Designing a small binder for an AsnC/Lrp ligand-binding domain

The target is an AsnC/Lrp transcription regulator ligand-binding domain protein from Acetobacteraceae. The site spans a helix, neighbouring strands and their loops, where acidic side chains border a hydrophobic patch.

Target sequence: MDPGKLGYGVTAFVRIWLTGEDERQSEHFVNEIGKLSHVIEAHVLAGDCDFLLRVVAEDLSGLRRFQSECLARIKGVRSMKTDIPLLRVKKVGLP

Starting binder, 85 residues: MSERERRARRAGRKLRAVASVALRRNRDPEQRRFARRLLAVLRGEDGATAEEKRRFFREQAGRRITVGPFRLDRSAFEALAAALD

Modelled complex:
């Protein structure tokens, strides 16, 4: 059973850059993200940033607290940028 | 080495990291066995050629390894195969 399935009003996408390039630093980040129920999806990226996270929170204040108190404190995180979707202009069709 | 190649190698290291954590934390014995095989292939421990690795990844359609919110599935395996140049 997934303990992090709380119904929240805010969804955001958080881009993560790590300080180093070694595999161990990535393992630490992955392990820590696995402990955070507010992160409902996580992607490894090949582009400019290292990871893309989908994060849920009750409201914007809760999102800010989660970022500062949980995500920013993970050793190895160099920077993050948060994008909050305003409108979903296309969704998966099931014709 | 081109910028594209550099980014691909960085992505590969991150995907290996996900597989390594899965090996230690995933509770499904079959997913753990698969994660072990995946890591051996990714690290070159089995002596496989690039073509053998691509074949291995293509044959894993339908396989899935999860670690918390991370998921390694067909698209990740195809991306790994594409990075083996």
């Amino acid at each position: 059973m997934d303990p992090g399935k709380l119904g929240y009003g805010v969804t955001a996408f958080v881009r993560i850059w790590l300080t180093g390039e070694d595999e161990r630093q990535s393992e630490h980040f992955v392990n820590e993200i696995g402990k955070l129920s507010h992160v409902i999806e996580a992607h490894v990226l090949a582009g400019d940033c290292d990871f893309l996270l989908r994060v849920v929170a009750e409201d914007l204040s809760g999102l800010r607290r989660f970022q500062s108190e949980c995500l920013a404190r993970i050793k190895g995180v160099r920077s993050m940028k948060t994008d909050i979707p305003l409108l979903r202009v296309k969704k998966v069709g099931l014709p | 080495m081109s910028e594209r190649e550099r980014r691909a190698r960085r992505a590969g290291r991150k995907l290996r990291a996900v597989a390594s954590v899965a090996l230690r934390r995933n509770r499904d014995p079959e997913q753990r066995r698969f994660a072990r095989r995946l890591l051996a292939v990714l690290r070159g421990e089995d002596g496989a050629t690039a073509e053998e690795k691509r074949r291995f990844f293509r044959e894993q359609a339908g396989r899935r390894i999860t670690v918390g919110p991370f998921r390694l599935d067909r698209s990740a395996f195809e991306a790994l195969a594409a990075a083996l140049d």

Nothing here was measured: every structure and outcome is a prediction. Each candidate mutates the reference, the best binder so far, and is compared with it.

Problem: Is any binding benefit predicted from A17H? A17, in the binder's first helix, rests against target S26 and E27.

Solution: None. It is a large predicted liability, leaving no reliable binding pose. Histidine probably cannot fit where the two helices meet.

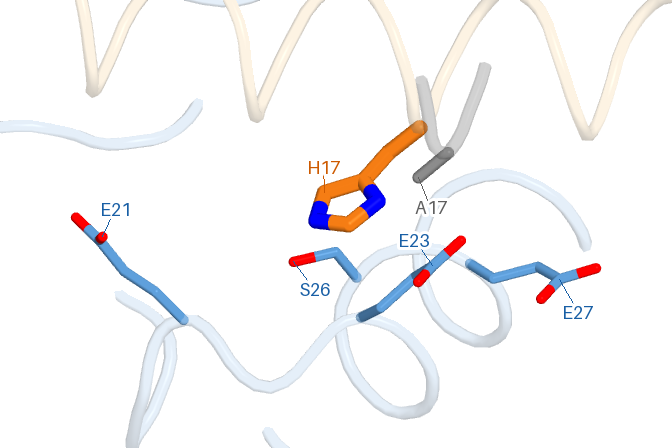
A17H near target E23, S26 and E27, with the old side chain gray, the new one orange and target residues blue. Only one of the repeated predictions is pictured each time, with dashes for its possible hydrogen bonds; a bond that most other predictions lack is treated as absent in the text.

Problem: In what direction, if any, would R10Q/R13Q/A17R move predicted binding? In the same helix, R10 forms salt bridges with target E21 and D50, R13 with E21, and A17 touches the target helix.

Solution: Sharply downward, with no dependable pose. Lost charge pairs, crowding at 17 or both could be responsible.

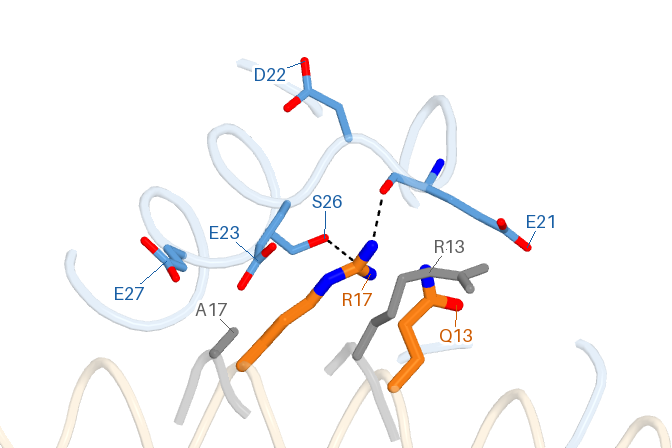
A17R and R13Q near target E21, D22, E23, S26 and E27.

Problem: Does F70M give the target a stronger predicted partner? F70, on a binder strand, nestles among target V30, I33, A42, V44 and F51.

Solution: No, a much weaker one. Methionine keeps most of these neighbours but loses V44, as does binder L15. A flexible chain probably fills this hydrophobic patch less well than a broad ring.

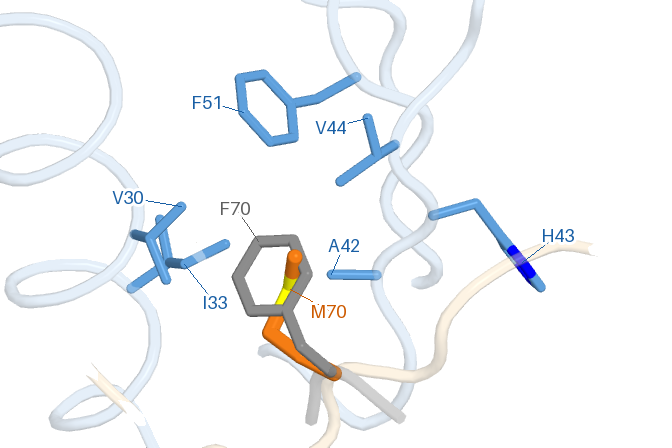
F70M amid target V30, I33, A42, V44 and F51.

Problem: Does A17G/V18W strengthen predicted binding? Binder A17 meets target S26 and E27, while its neighbour V18 touches target V30.

Solution: No, it gets far weaker, and no credible pose emerges. Glycine may loosen the helix, and tryptophan may be too bulky.

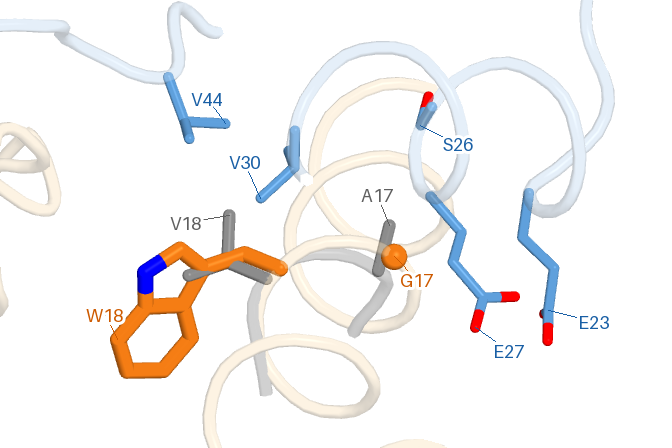
A17G and V18W near target S26, E27 and V30.

Problem: Is any benefit expected from V18I/F70M? Both original residues lean on target V30, with F70 covering the wider hydrophobic patch.

Solution: None. It is a large predicted liability. F70M alone retained a pose and this pair does not, so even slightly more bulk at 18 may be unwelcome.

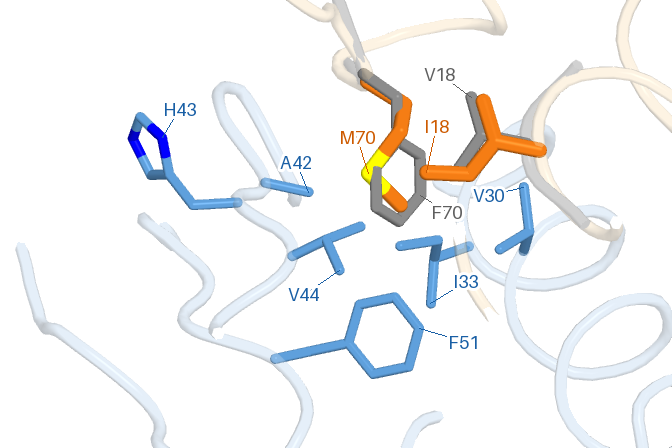
V18I and F70M near target V30, I33, V44 and F51.

Problem: Which way, if at all, would K14N move modelled binding? K14, in the first helix, touches target V44 and F51, hydrogen-bonds to the L45 and D50 backbone, and forms a salt bridge with D50.

Solution: Upward, and this candidate becomes the reference. Asparagine hydrogen-bonds to target S26 and D50 while still touching V44 and F51. A short amide seems to suit this partly hydrophobic spot better than a long charged chain.

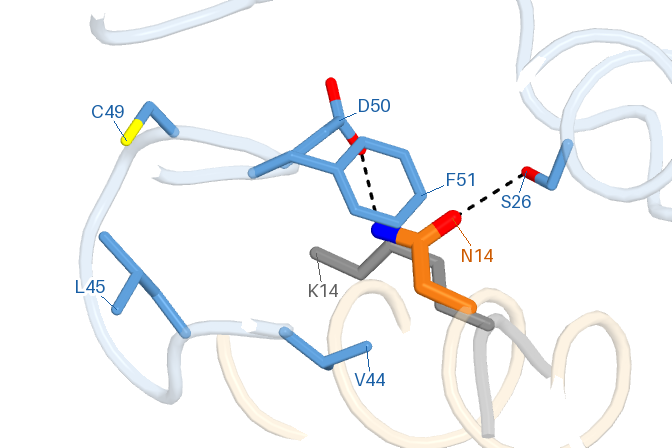
K14N among target S26, V44, D50 and F51.

Problem: Could you check whether R25K/P69K/R71V makes a stronger predicted partner? Helix residue R25 hydrogen-bonds to target N31. Loop residue P69 touches target I33, V39, E41 and A42, and strand residue R71 only grazes A42.

Solution: Yes, a stronger one, and all three mutations carry forward. K25 keeps the N31 bond. K69 hydrogen-bonds to the backbone of target I33, L36 and V39, plausibly capping the helix end. V71, a natural strand former, lies against target E41 and H43 and bonds backbone to backbone with A42. Binder R64 also gains a salt bridge with E41. The credit cannot be divided.

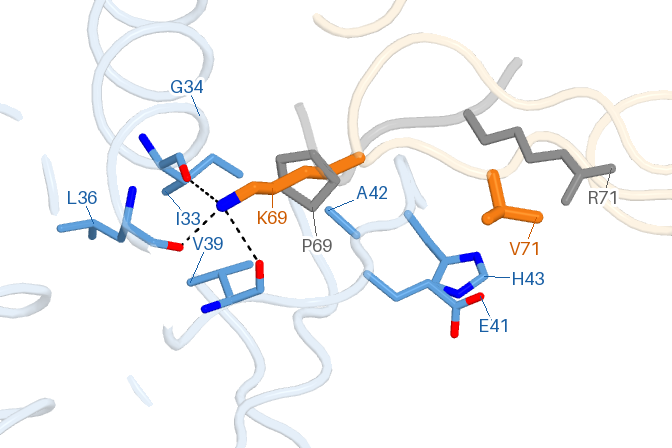
P69K and R71V near target I33, L36, V39, E41, A42 and H43.

Problem: Does N14R/R16A/K69P strengthen computed binding? Binder N14 bonds to target S26 and D50, R16 pairs with target E23, and K69 reaches the target helix end.

Solution: No, it gets weaker. R14 keeps S26 and forms a salt bridge with D50, but A16 gives up the E23 pairing and proline cannot make lysine's side-chain bonds. Those losses may outweigh arginine's new contacts.

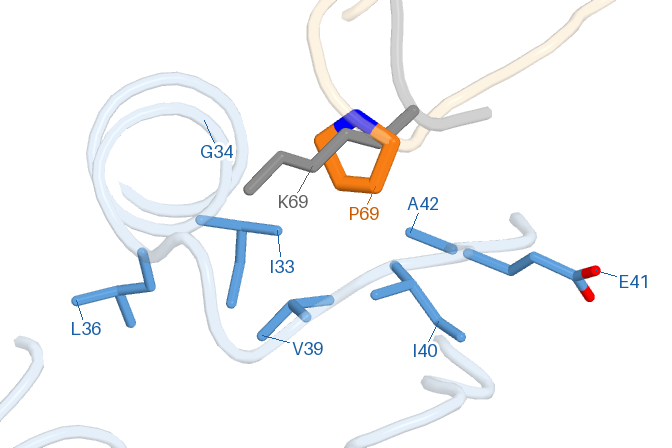
K69P near target I33, L36, V39 and A42.

Problem: Is any benefit predicted from K69S alone? The binder's lysine bonds to the backbone of target I33, L36 and V39.

Solution: None. It is a large predicted liability. Of those bonds, serine keeps only the one to V39, and binder R64 loses target E41. Lysine's reach and charge probably both matter here.

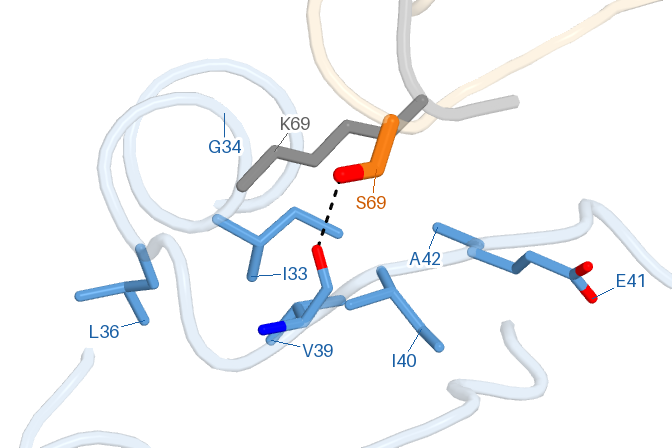
K69S near target I33, L36, V39 and E41.

Problem: In what direction, if any, would T49S move expected binding? T49 sits in a binder loop with no lasting target contact.

Solution: It stays about where it was, so the reference stands. Serine also stays clear of the target, which likely explains the indifference.

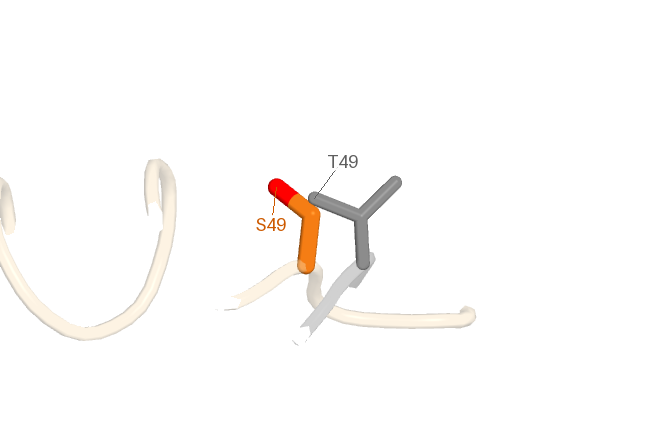
T49S, with no target residue close enough to draw.

Problem: Does R7K/S20F/K69A give a stronger modelled partner? In the first helix, R7 touches target G47 and S20 brushes target E23 and E27, while loop residue K69 holds the target helix end.

Solution: No, a weaker one. K7 gains a salt bridge with target D48 and F20 rests on E27, but binder R24 loses its E27 pairing. Alanine cannot supply lysine's side-chain bonds, a likely cost.

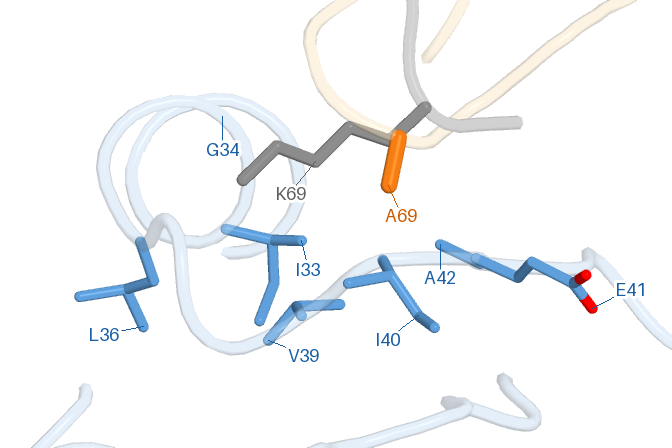
K69A near target I33, L36, V39, I40 and E41.

Problem: Does V21S/K69W/F70Q strengthen predicted binding? Binder V21 lies against target E27, V30 and N31, K69 bonds to the helix end, and F70 fills the hydrophobic patch.

Solution: No, it gets far weaker. S21 keeps only N31, through a hydrogen bond; W69 touches target I33, G34 and A42 without lysine's bonds; and Q70 makes no lasting contact. Losing hydrophobic cover probably contributes.

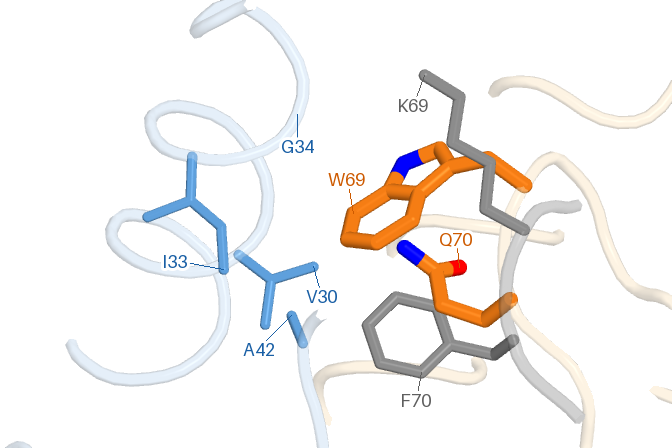
K69W and F70Q near target V30, I33, G34 and A42, with the old binder laid onto the new pose.

Problem: Is any benefit expected from L15R/D73T? Helix residue L15 touches target V44, and loop residue D73 has no steady partner on the target.

Solution: None. It is a large predicted liability. Arginine still touches V44 and threonine stays unengaged, so the contacts explain little. A charge beside the hydrophobic patch may be costly.

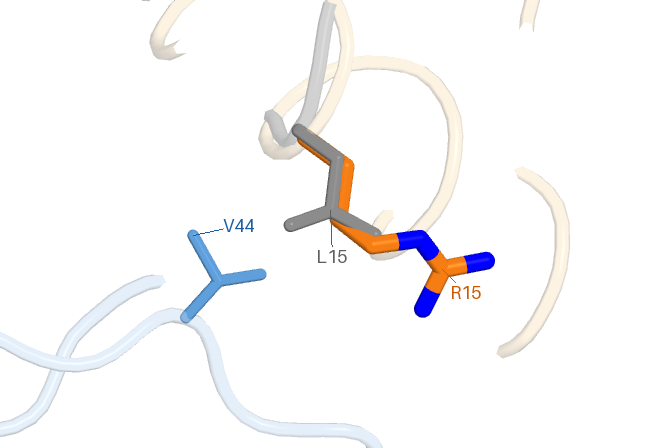
L15R beside target V44.

Problem: Which way, if at all, would R7H move computed binding? R7, early in the first helix, touches target G47.

Solution: Neither way appreciably, and R7 stays. Histidine touches target G47 and D48, suggesting that this edge position is tolerant.

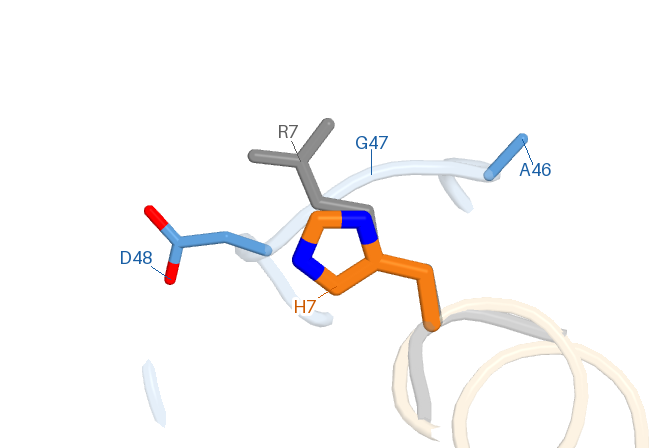
R7H near target A46, G47 and D48.

Problem: Could you check whether R10Q/S20K makes a stronger predicted partner? Binder R10 pairs with target D50 and bonds to the G47 and D48 backbone, while S20 only skims E23 and E27.

Solution: Yes, a much stronger one, which becomes the reference. Q10 simply rests against D50, while K20 forms salt bridges with both E23 and E27. Matching that acidic helix face is a plausible reason, though neither mutation is tried alone.

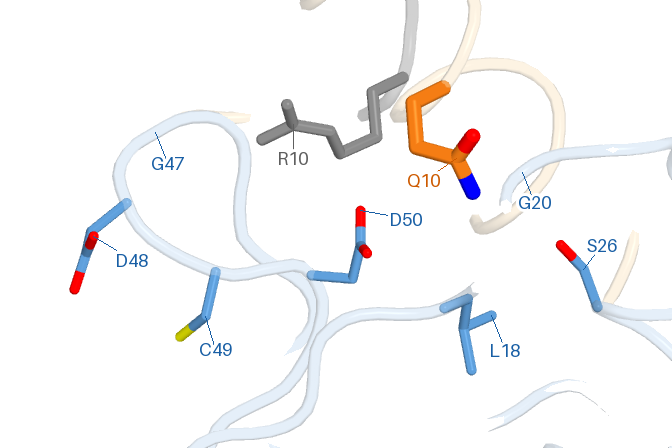
R10Q near target G47, D48 and D50.

Problem: Does K20A/K69N/V71Y strengthen modelled binding? Binder K20 bridges target E23 and E27, K69 holds the helix end, and V71 pairs backbones with target A42 and V44.

Solution: No, it gets far weaker. A20 loses the salt bridges, N69 bonds only to target V39, and Y71 hardly meets the strand. Several anchors go together, so the blame cannot be assigned.

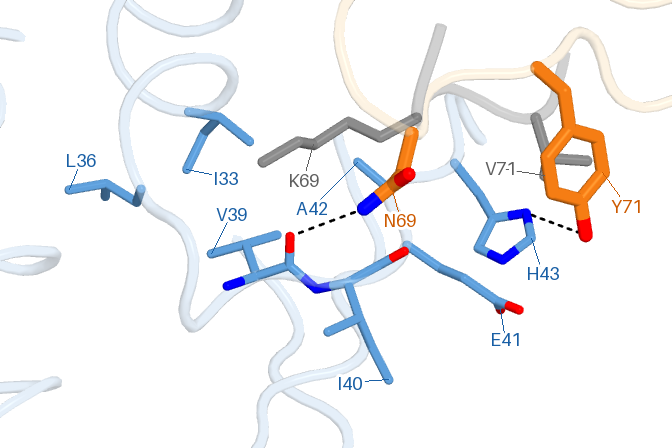
K69N and V71Y near target I33, V39, E41, A42 and H43.

Problem: Is any benefit predicted from D73Q/A76H? In this reference, D73 pairs backbones with target V44 and touches L45. A76, in the following helix, grazes target V44, L45 and A46.

Solution: None. It is a large predicted liability. Neither new residue holds a contact, and binder V71 loses its backbone bond to V44. Larger side chains may pry the strand pairing apart.

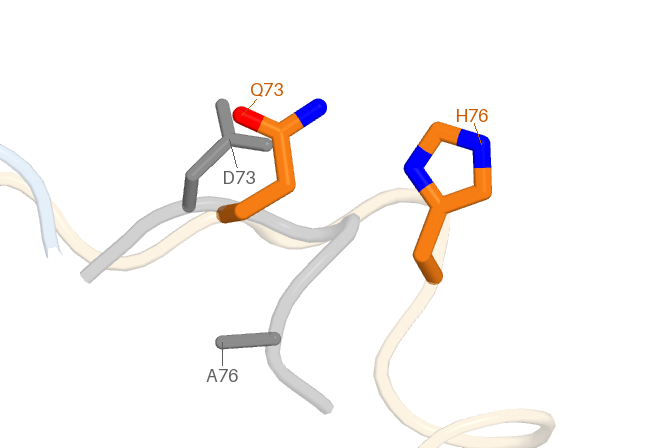
D73Q and A76H, with the old binder laid onto the new pose and no target residue close enough to draw.

Problem: In what direction, if any, would R13D/R24N/D73S move expected binding? Binder R13 bonds to the target G20 backbone and touches D22 and E23, R24 skims E27 and N31, and D73 adjoins V44 and L45.

Solution: Sharply downward, with no trustworthy pose. Aspartate at 13 may be repelled by its acidic neighbours, though the other mutations could contribute.

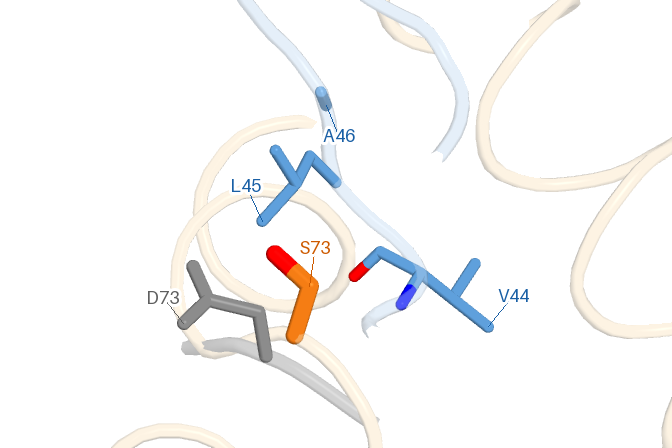
D73S near target V44, L45 and A46, with the variant laid onto the earlier design's pose.

The best design carries R10Q/K14N/S20K/R25K/P69K/R71V. It has a confidently modelled interface and is predicted to bind far better than the start.

Final sequence: MSERERRARQAGRNLRAVAKVALRKNRDPEQRRFARRLLAVLRGEDGATAEEKRRFFREQAGRRITVGKFVLDRSAFEALAAALD

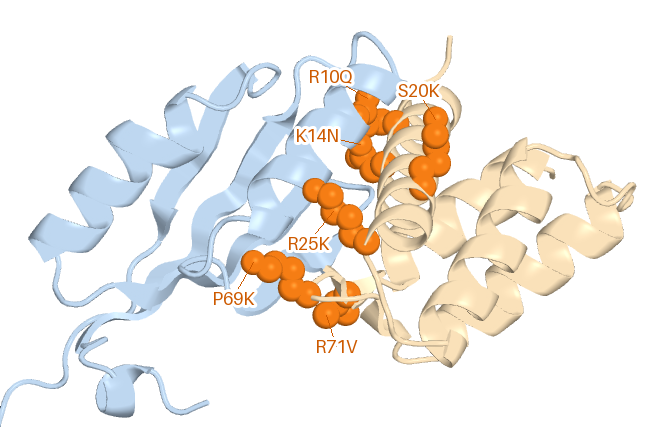
The final complex, with the target pale blue, the binder pale orange and side chains that differ from the start as orange spheres.

The predictions favor a binder that lays a helix along the target's helix and pairs a strand with target A42 to V44. At the centre, they favor phenylalanine at binder position 70, with L15, V18 and V21 adding hydrophobic cover over target V30 and V44. They favor small alanine at 17, asparagine at 14 to bond with target S26 and D50, and lysine at 69 to reach the backbone at the helix end.

On evidence from combined mutations, they also favor positive residues at binder 13, 16 and 20 facing the acidic stretch around target E23 and E27, valine at 71, and keeping D73 and A76. Positions 7 and 49 tolerate the substitutions tried. The changes to avoid are bulk at 17 or 18, replacing F70 or K69, and probably a charge at 15 or an acid facing the target's acidic helix.